# Fitting an antibody Fv to a helix-turn-helix surface

This site on a helix-turn-helix transcriptional regulator from Caulobacteraceae posed a mixed chemical problem. Aliphatic side chains lay among charged residues and exposed backbone, so a binder had to cover nonpolar surface without leaving polar groups buried and unpaired. Every structure and binding verdict here was computed, not measured.

Target: MKEHDKESTPNRLDVALGLRIRQRRKSLGVSQTALADAIGLTFQQIQKYERGFNRVSFSRLVDIAHALDCRVVDLIGDLDDASIPSPLFRQNTAHLRESGAPELLAAYSAAPPALRRVILKLVLEIAKDQQARQSDEDLAGEDERIAS

Starting Fv: VH: DVQLQESGPSLVKPSQTLSLTCSVTGDSNIHTSWSWIRKFPGNRLEYMGYVNIHEQSKYNPSLKSRISITRDTSKNQYYLDLNSVTTEDTATYYCANMMRYYWGQGTLVTVSA VL: DIVLTQSPATLSVTPGNSVSLSCRASQSVEDDLHWYQQKSHESPRLLIKFASQSASGIPSRFSGSGSGTDFTLSINSVETEDFGMYFCQQDHQRPATFGGGTKLEIK

In silico complex, binder last:
């Protein structure tokens, strides 16, 4: 009983993705059969994807997105980040918004490997020294706030 | 705009192979399927088949043994071959995109001795 | 194959009057029913998709209704440019099929 019910219950993310596929397809006026034909599936397979009863492989999702004149990211939207903690990728890319950061990375990537190591070592030493100075300033500023 | 242009012979003899080319120009989308449809005298329309993004083809069962639909994605061209034609294959042949509802102008093919 | 039966075969109308064209499917096609117009020496033009959704650029005098097996294309205040052939088409089940057509002509 429980085992059968678990196997028939679709994953909520697959249901949400399926709904977005359906909405995009209907907005373009594309039938399930036409979409299935375009990418080599059956009408029933598309129907199951749209209801979340079958998982959509990444390669299949790319085919679907392209047949529906959009990108995979347009179908996924924010389904992966609204209920999932901010991933390390977002932390690692936040710095790219700083002035000069894209230019720095481009230059670093163009440098020979030996020079990259030197550049990285220099930057890490600067950051380490800056962190030590910031700690000293925080302690000094704490004493001033207590006096005031 | 997307434009579809059918080309090929207008007269074919019985027992020969009817071969047509559909050339697609404009903002073409190679990530879709392309279809052939024909209209008989008397205005009956018949869906013949398609070729998809993976070069897989499916055909109307009434034509399966005689029909081949293929594509050359690099040229954005789509081909219909219909073998062993008879006078009953006289029709206007259209290439079409049934996802975007684009139709070619159609080409009349007459099969007669 | 799903058979689509259109009626009437020919419909004569005076411009300005309204008409309805019928399409009946031999089994349910849900809402996977589309309507085309074809004038002499032209390719088919999509009017209505999914039984009731107007295609881009189609005058509002064209509307569609129905689901399952019985479908109607309505043309309010027919204009002289509307004369020609009208076809229904289903792509619910392979192969896709077309109705036999209704000829709309001037009375």
């Amino acid at each position: 009983m429980k085992e059968h019910d678990k196997e028939s219950t679709p994953n909520r993310l697959d249901v949400a993705l399926g709904l977005r596929i359906r909405q995009r397809r209907k907005s373009l006026g594309v039938s399930q059969t036409a979409l299935a034909d375009a990418i080599g599936l059956t009408f029933q397979q598309i129907q199951k994807y749209e209801r979340g009863f079958n998982r959509v492989s990444f390669s299949r999702l790319v085919d679907i997105a392209h047949a529906l004149d959009c990108r995979v990211v347009d179908l996924i939207g924010d389904l992966d980040d609204a209920s999932i903690p901010s991933p390390l990728f977002r932390q690692n890319t936040a710095h790219l918004r700083e002035s000069g950061a894209p230019e720095l990375l481009a230059a670093y990537s163009a440098a020979p490997p030996a020079l990259r190591r030197v550049i990285l070592k220099l930057v890490l030493e600067i950051a380490k020294d800056q962190q030590a100075r910031q700690s000293d300033e925080d302690l000094a500023g704490e004493d001033e706030r207590i006096a005031s | 705009d997307v434009q579809l242009q059918e080309s090929g012979p207008s007269l074919v003899k019985p027992s020969q192979t009817l071969s047509l080319t559909c050339s697609v120009t404009g903002d073409s989308n190679i990530h879709t399927s392309w279809s052939w449809i024909r209209k008989f005298p008397g205005n009956r329309l018949e869906y013949m088949g398609y070729v998809n993004i993976h070069e897989q083809s499916k055909y109307n069962p009434s034509l399966k043994s005689r029909i081949s639909i293929t594509r050359d994605t690099s040229k954005n061209q789509y081909y219909l071959d219909l073998n062993s034609v008879t006078t009953e294959d006289t029709a206007t042949y259209y290439c079409a995109n049934m996802m975007r509802y684009y139709w070619g102008q159609g080409t009349l093919v007459t099969v007669s001795a | 194959d799903i058979v689509l039966t259109q009626s009437p075969a020919t419909l004569s109308v005076t411009p300005g009057n309204s008409v309805s064209l019928s399409c009946r499917a031999s089994q349910s096609v849900e809402d996977d029913l589309h309507w085309y117009q074809q004038k002499s020496h032209e390719s088919p033009r999509l009017l209505i998709k999914f039984a009731s959704q107007s295609a881009s650029g189609i005058p509002s005098r064209f509307s569609g209704s129905g689901s399952g097996t019985d479908f109607t294309l309505s043309i309010n205040s027919v204009e002289t440019e509307d004369f020609g052939m009208y076809f229904c088409q289903q792509d619910h089940q392979r192969p896709a099929t077309f109705g036999g057509g209704t000829k709309l002509e001037i009375k």

Binder residues carry H: or L: for the heavy or light chain, and target residues have no prefix. Numbering is sequential along each chain.

In the starting model, H:M99 lay against V30, A34, L35, A38 and A67. CDR-H2 met D37, A38, I39 and D63, while CDR-L3 made polar contacts with S31, T33 and D37. Each design was built on and compared with the best so far, called the working design.

## Design 1: H:I53->V, H:R100->L, L:D91->N

This combination was predicted to be very harmful. Beforehand, H:I53 in CDR-H2 touched I39 and D63, H:R100 in CDR-H3 hydrogen-bonded to the A67 backbone, and L:D91 in CDR-L3 bonded to S31 and T33. The changes shortened a nonpolar side chain and removed two charges, but the new complex was too uncertain to show which mattered.

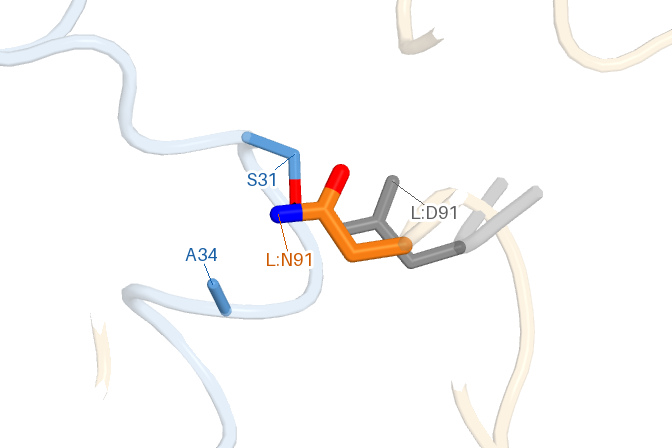
L:D91->N near S31 and A34, with the old side chain gray, the new one orange and target residues blue. Only one of the repeated predictions is pictured each time, with dashes for its possible hydrogen bonds; the text goes by what most predictions agree on, which may be fewer bonds.

## Design 2: H:T32->P, L:D31->Y, L:F50->Y

These changes are expected to reduce affinity sharply. Originally, H:T32 in CDR-H1 grazed A38, L:D31 in CDR-L1 formed a salt bridge with K26, and L:F50 in CDR-L2 covered G29, V30 and S31. Proline restricts a loop and tyrosine needs room, but without a reliable binding geometry the cause stayed unknown. The starting Fv remained the working design.

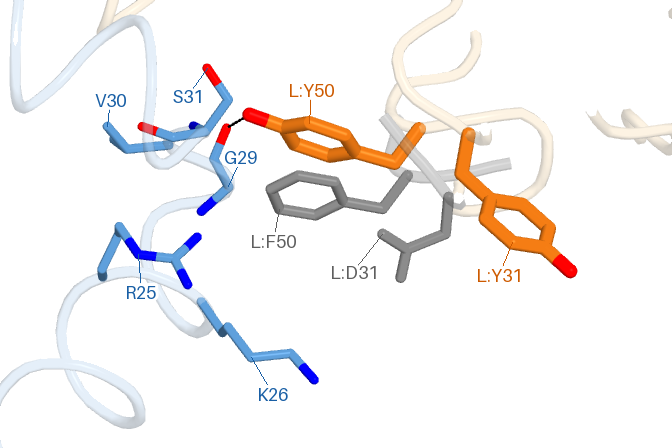
L:F50->Y and L:D31->Y beside R25, K26 and G29 to S31.

## Design 3: H:I53->M, L:D31->P

The pair outperformed the starting Fv in silico by a wide margin, and both changes were carried forward. H:M53 kept the backbone hydrogen bond to A38 and the contacts with I39 and D63, while adding packing against A38 and A67. A longer, unbranched side chain plausibly fitted further between the two helices.

L:P31 gave up the K26 salt bridge and had no lasting target contact. Elsewhere, D69 gained a hydrogen bond from H:N29 and a salt bridge from H:R100. Neither change was tested alone.

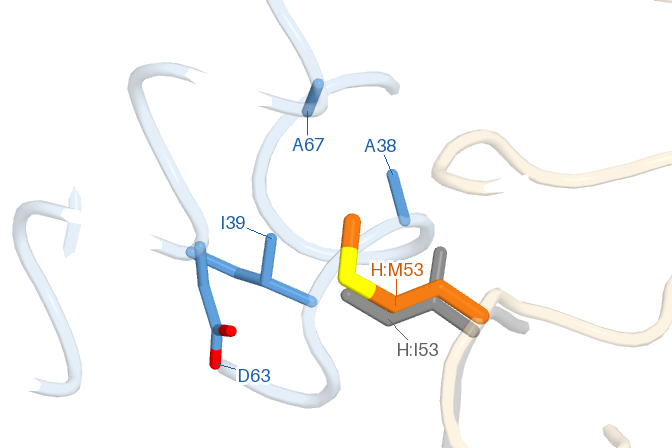
H:I53->M among A38, I39, D63 and A67.

## Design 4: H:R100->H, L:D32->R

Together, these were predicted to be strongly harmful and were dropped. H:R100 had touched L28 and paired with D69, whereas the shorter, mostly neutral histidine only brushed V30. In CDR-L1, L:R32 replaced a faint S31 contact with hydrogen bonds to Q32 and T33 and packing against F43.

However, H:N29 lost D69, H:M53 lost A67 and H:M99 lost L35. The new light-chain contacts may have come at the expense of the heavy chain's fit.

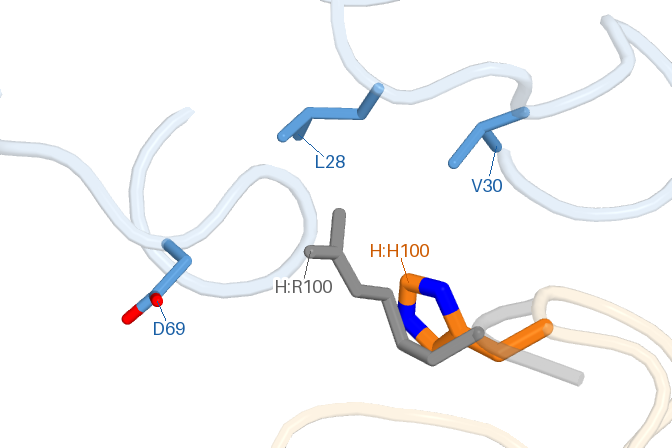
H:R100->H with L28, V30 and D69.

## Design 5: H:S33->I, H:Y101->R

This pair is expected to enhance affinity, and it entered the working design. In CDR-H1, H:S33 had scarcely reached A34 and A38, while isoleucine rested against D37 and A38, probably filling spare space. H:R101 in CDR-H3 preserved the tyrosine's hydrogen bond to the G29 backbone.

Nearby, H:T32 took over from H:H31 against H66, L:D32 settled against S31, and L:K49 bonded to the S27 backbone. The bonds from L:D91 to T33 and L:R94 to L41 disappeared. The isoleucine's packing offered a likely explanation, though its share was not isolated.

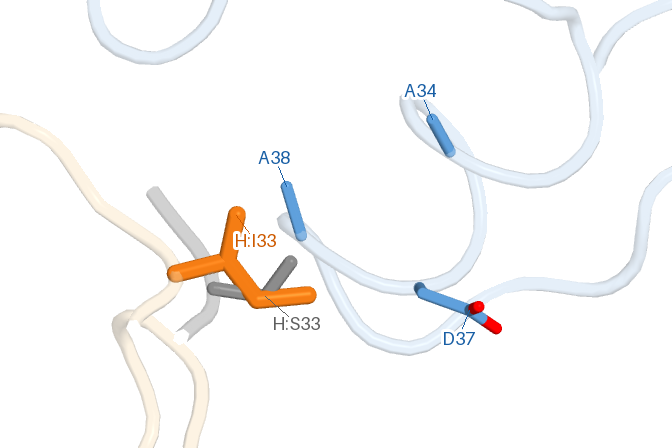
H:S33->I next to A34, D37 and A38.

## Design 6: H:I33->D, H:R101->T, L:D91->Q

The resulting Fv badly underperformed in silico and was set aside. H:D33 still met A38 but no longer D37, whose negative charge may have repelled it. H:T101 lost the G29 bond. L:Q91 exchanged hydrogen bonding with S31 for glancing contact with S31, T33 and A34. Packing of H:T32 against H66 and H:M53 against A38 also went, so the losses spanned both chains.

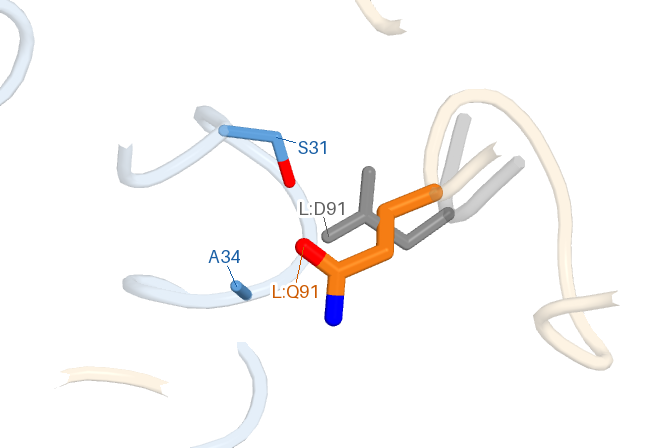
L:D91->Q beside S31 and A34.

## Design 7: H:M99->V, L:D91->L

These two changes are expected to reduce affinity greatly, and neither was kept. H:M99 in CDR-H3 had spanned V30, L35, A38 and A67, but valine reached only V30, suggesting it was too short for the patch. L:L91 leaned on T33 and A34 without the aspartate's bonds to S31. Backbone hydrogen bonds from H:M53 to A38 and L:H92 to T33 were lost as well.

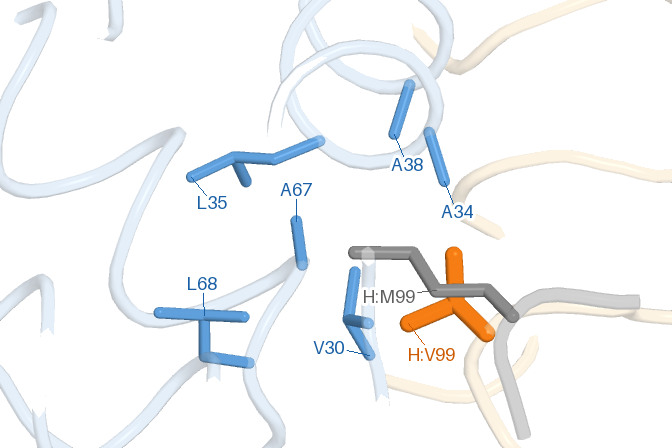
H:M99->V amid V30, A34, L35, A38, A67 and L68.

## Design 8: H:Y50->I, L:D91->Q

This pairing fell far behind the working design in silico. H:I50 in CDR-H2 still touched D37 but lacked the hydroxyl that had hydrogen-bonded to it. L:Q91 lay against S31 and kept its backbone bond, but the side-chain bond was gone. H:M53 also lost its A38 backbone bond, and H:H31 replaced H:T32 against H66. Simple contact apparently could not stand in for well-placed polar partners.

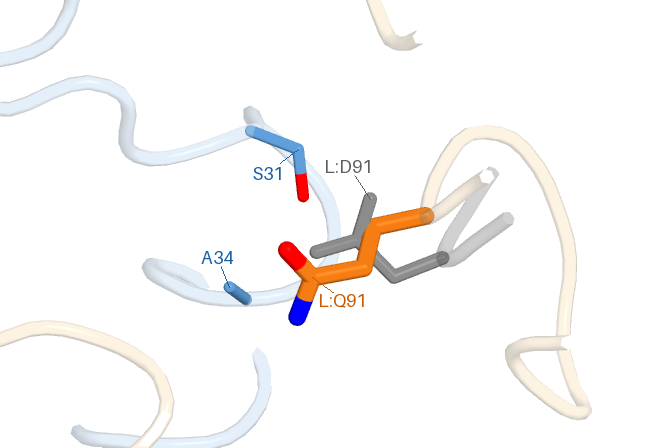
L:D91->Q with target residues S31 and A34.

## Design 9: H:T32->I, L:F50->Y

The changes were predicted to be harmless but brought no clear gain, so the working design stood. H:I32 touched H66 and A67 just as threonine had. L:Y50 gained a hydrogen bond to R25 and stayed against K26 and G29, but left V30 and S31.

H:R100 gained a bond to the A67 backbone and L:K49 shifted from S27 to L28, while H:M53 lost its A38 bond and A67 contact. Gains and losses seemed to cancel. The result also suggested that L:F50->Y alone did not explain design 2.

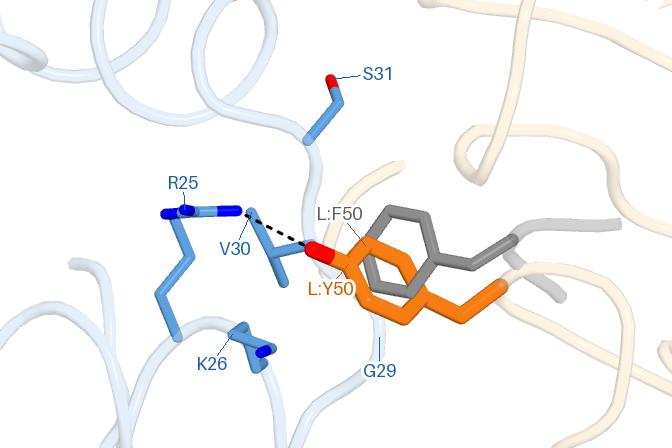
L:F50->Y alongside R25, K26 and G29 to S31.

## Design 10: H:M99->L, L:Q93->R, L:A96->I

This set was predicted to be helpful, and all three changes were carried forward. H:L99 retained V30, A38 and A67 and traded L35 for A34, covering much more of the patch than valine had. In CDR-L3, L:R93 reached F43, where glutamine had made no persistent contact. Arginine's flat, charged head can sit favorably against an aromatic ring.

Neither L:A96 nor L:I96 engaged the target steadily, so the contacts did not explain any contribution from that position. Credit belonged to the set.

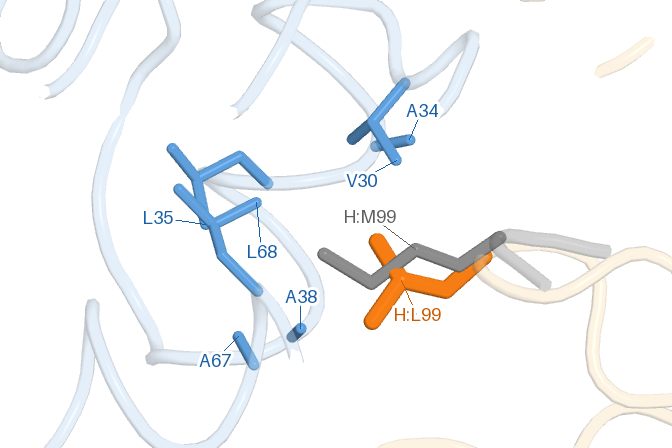
H:M99->L surrounded by V30, A34, L35, A38, A67 and L68.

## Design 11: H:R100->Y, L:F50->I, L:D91->R

A steep drop in affinity is expected from this trio, which was discarded. H:R100 had bonded to the H66 and A67 backbone and touched D69, whereas tyrosine found no stable partner. L:I50 kept only G29 from the broad surface the phenylalanine ring had covered. L:R91, longer and opposite in charge to aspartate, lost S31 and merely skimmed G29.

Although H:M98 picked up V30, H:L99 lost A34 and A38 and H:N29 lost its D69 bond, suggesting that the whole Fv had shifted.

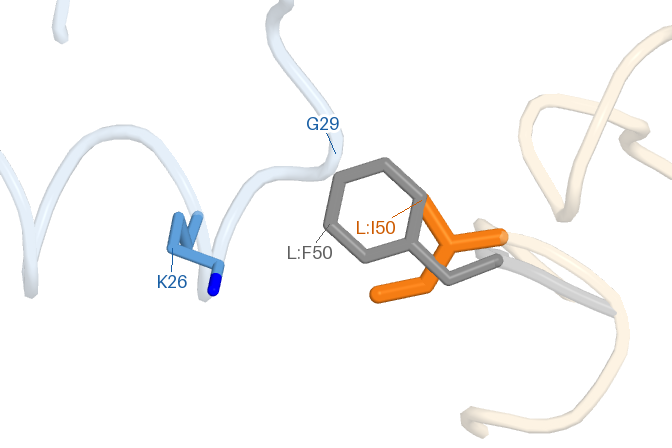
L:F50->I near K26 and G29, with the old binder laid onto the new pose.

## Design 12: H:Y50->F, H:R100->W, L:R93->K

This variant underperformed in silico and was not adopted. H:F50 stayed against D37 but could not hydrogen-bond to it. H:W100 kept the A67 backbone bond and D69 contact, while losing the H66 bond and the positive charge. L:K93 did not hold on to F43, hinting that arginine's shape mattered there beyond its charge. Any of these losses could have contributed.

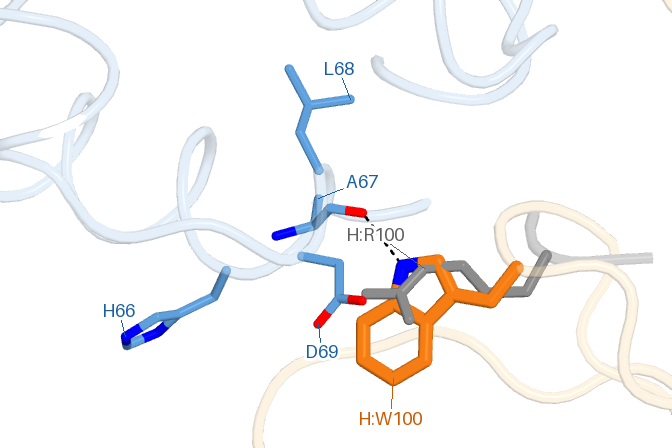
H:R100->W beside H66, A67, L68 and D69.

## Design 13: L:D91->T, L:R93->M

These CDR-L3 changes were predicted to be harmful and were left out. L:T91 preserved both backbone and side-chain bonding to S31. L:M93 lost F43 and only grazed T33, while H:T32 gained contact with A67. The cost may have come from the missing F43 contact, the removal of either charge, or a combination.

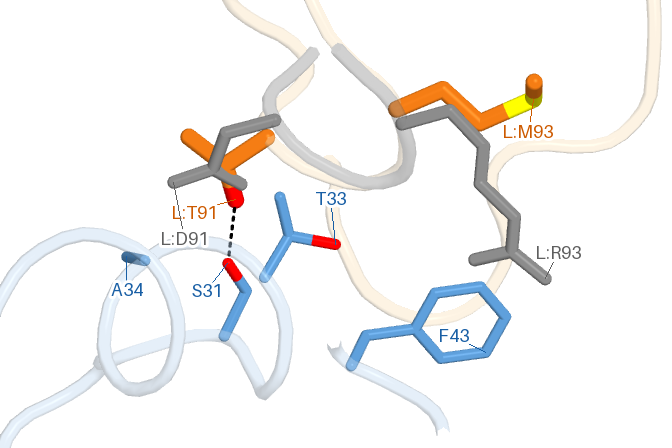
L:D91->T and L:R93->M with S31, T33, A34 and F43.

## Design 14: H:R100->L, L:K49->L

The two leucines are expected to reduce affinity, so the working design was unchanged. H:L100 made only faint contact with L28 and A67, giving up the backbone bonds and D69. The framework residue L:L49 touched G29 as lysine had. The visible losses pointed to H:R100->L, since leucine's side chain cannot donate hydrogen bonds, though removing the lysine's charge may also have counted.

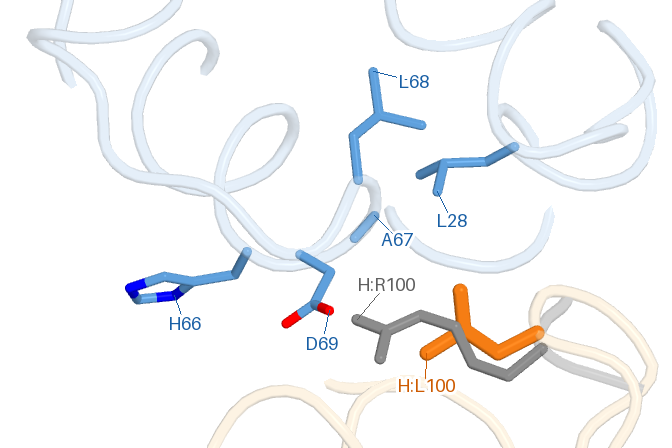
H:R100->L near L28 and H66 to D69.

## What this target wants from a binder

Design 10 was the best overall and far outperformed the start in silico, with a confidently modelled interface. It carried H:S33->I, H:I53->M, H:M99->L, H:Y101->R, L:D31->P, L:Q93->R and L:A96->I.

Final Fv: VH: DVQLQESGPSLVKPSQTLSLTCSVTGDSNIHTIWSWIRKFPGNRLEYMGYVNMHEQSKYNPSLKSRISITRDTSKNQYYLDLNSVTTEDTATYYCANMLRRYWGQGTLVTVSA VL: DIVLTQSPATLSVTPGNSVSLSCRASQSVEPDLHWYQQKSHESPRLLIKFASQSASGIPSRFSGSGSGTDFTLSINSVETEDFGMYFCQQDHRRPITFGGGTKLEIK

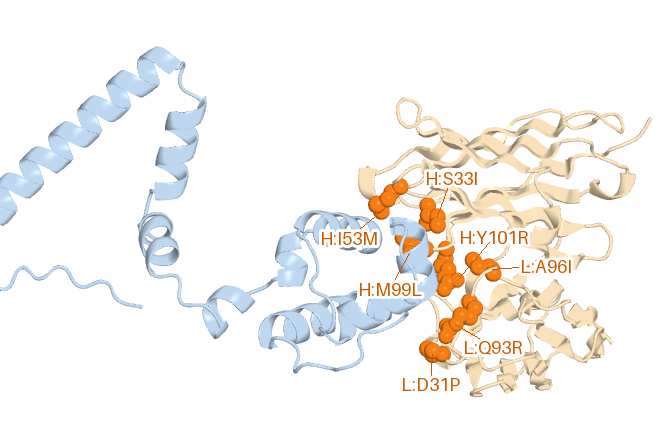
The final complex, with the target pale blue, the binder pale orange and side chains that differ from the start as orange spheres.

Because changes always came in groups, preferences at single positions are inferences. The predictions favored nonpolar side chains with enough reach around A38: H:I33 toward D37, H:M53 toward I39 and A67, and H:L99 across V30, A34 and A67. An aromatic ring such as L:F50 suited the surface around K26 and G29.

Around that center, they favored specific polar partners: H:Y50, H:N52 and L:R94 for D37, H:H54 for D63, H:N29 for D69, and a short hydrogen-bonding residue, preferably L:D91, for S31. Arginine served as H:R100 at the helix end by H66 and A67, as H:R101 at the G29 backbone, and as L:R93 against F43.

The predictions argued against shrinking H:L99 to valine, putting an acid beside D37, or removing the H:Y50 hydroxyl. Every design that replaced H:R100 or L:D91 underperformed in silico, so the favored approach was to keep those polar contacts while improving the nonpolar fit between them.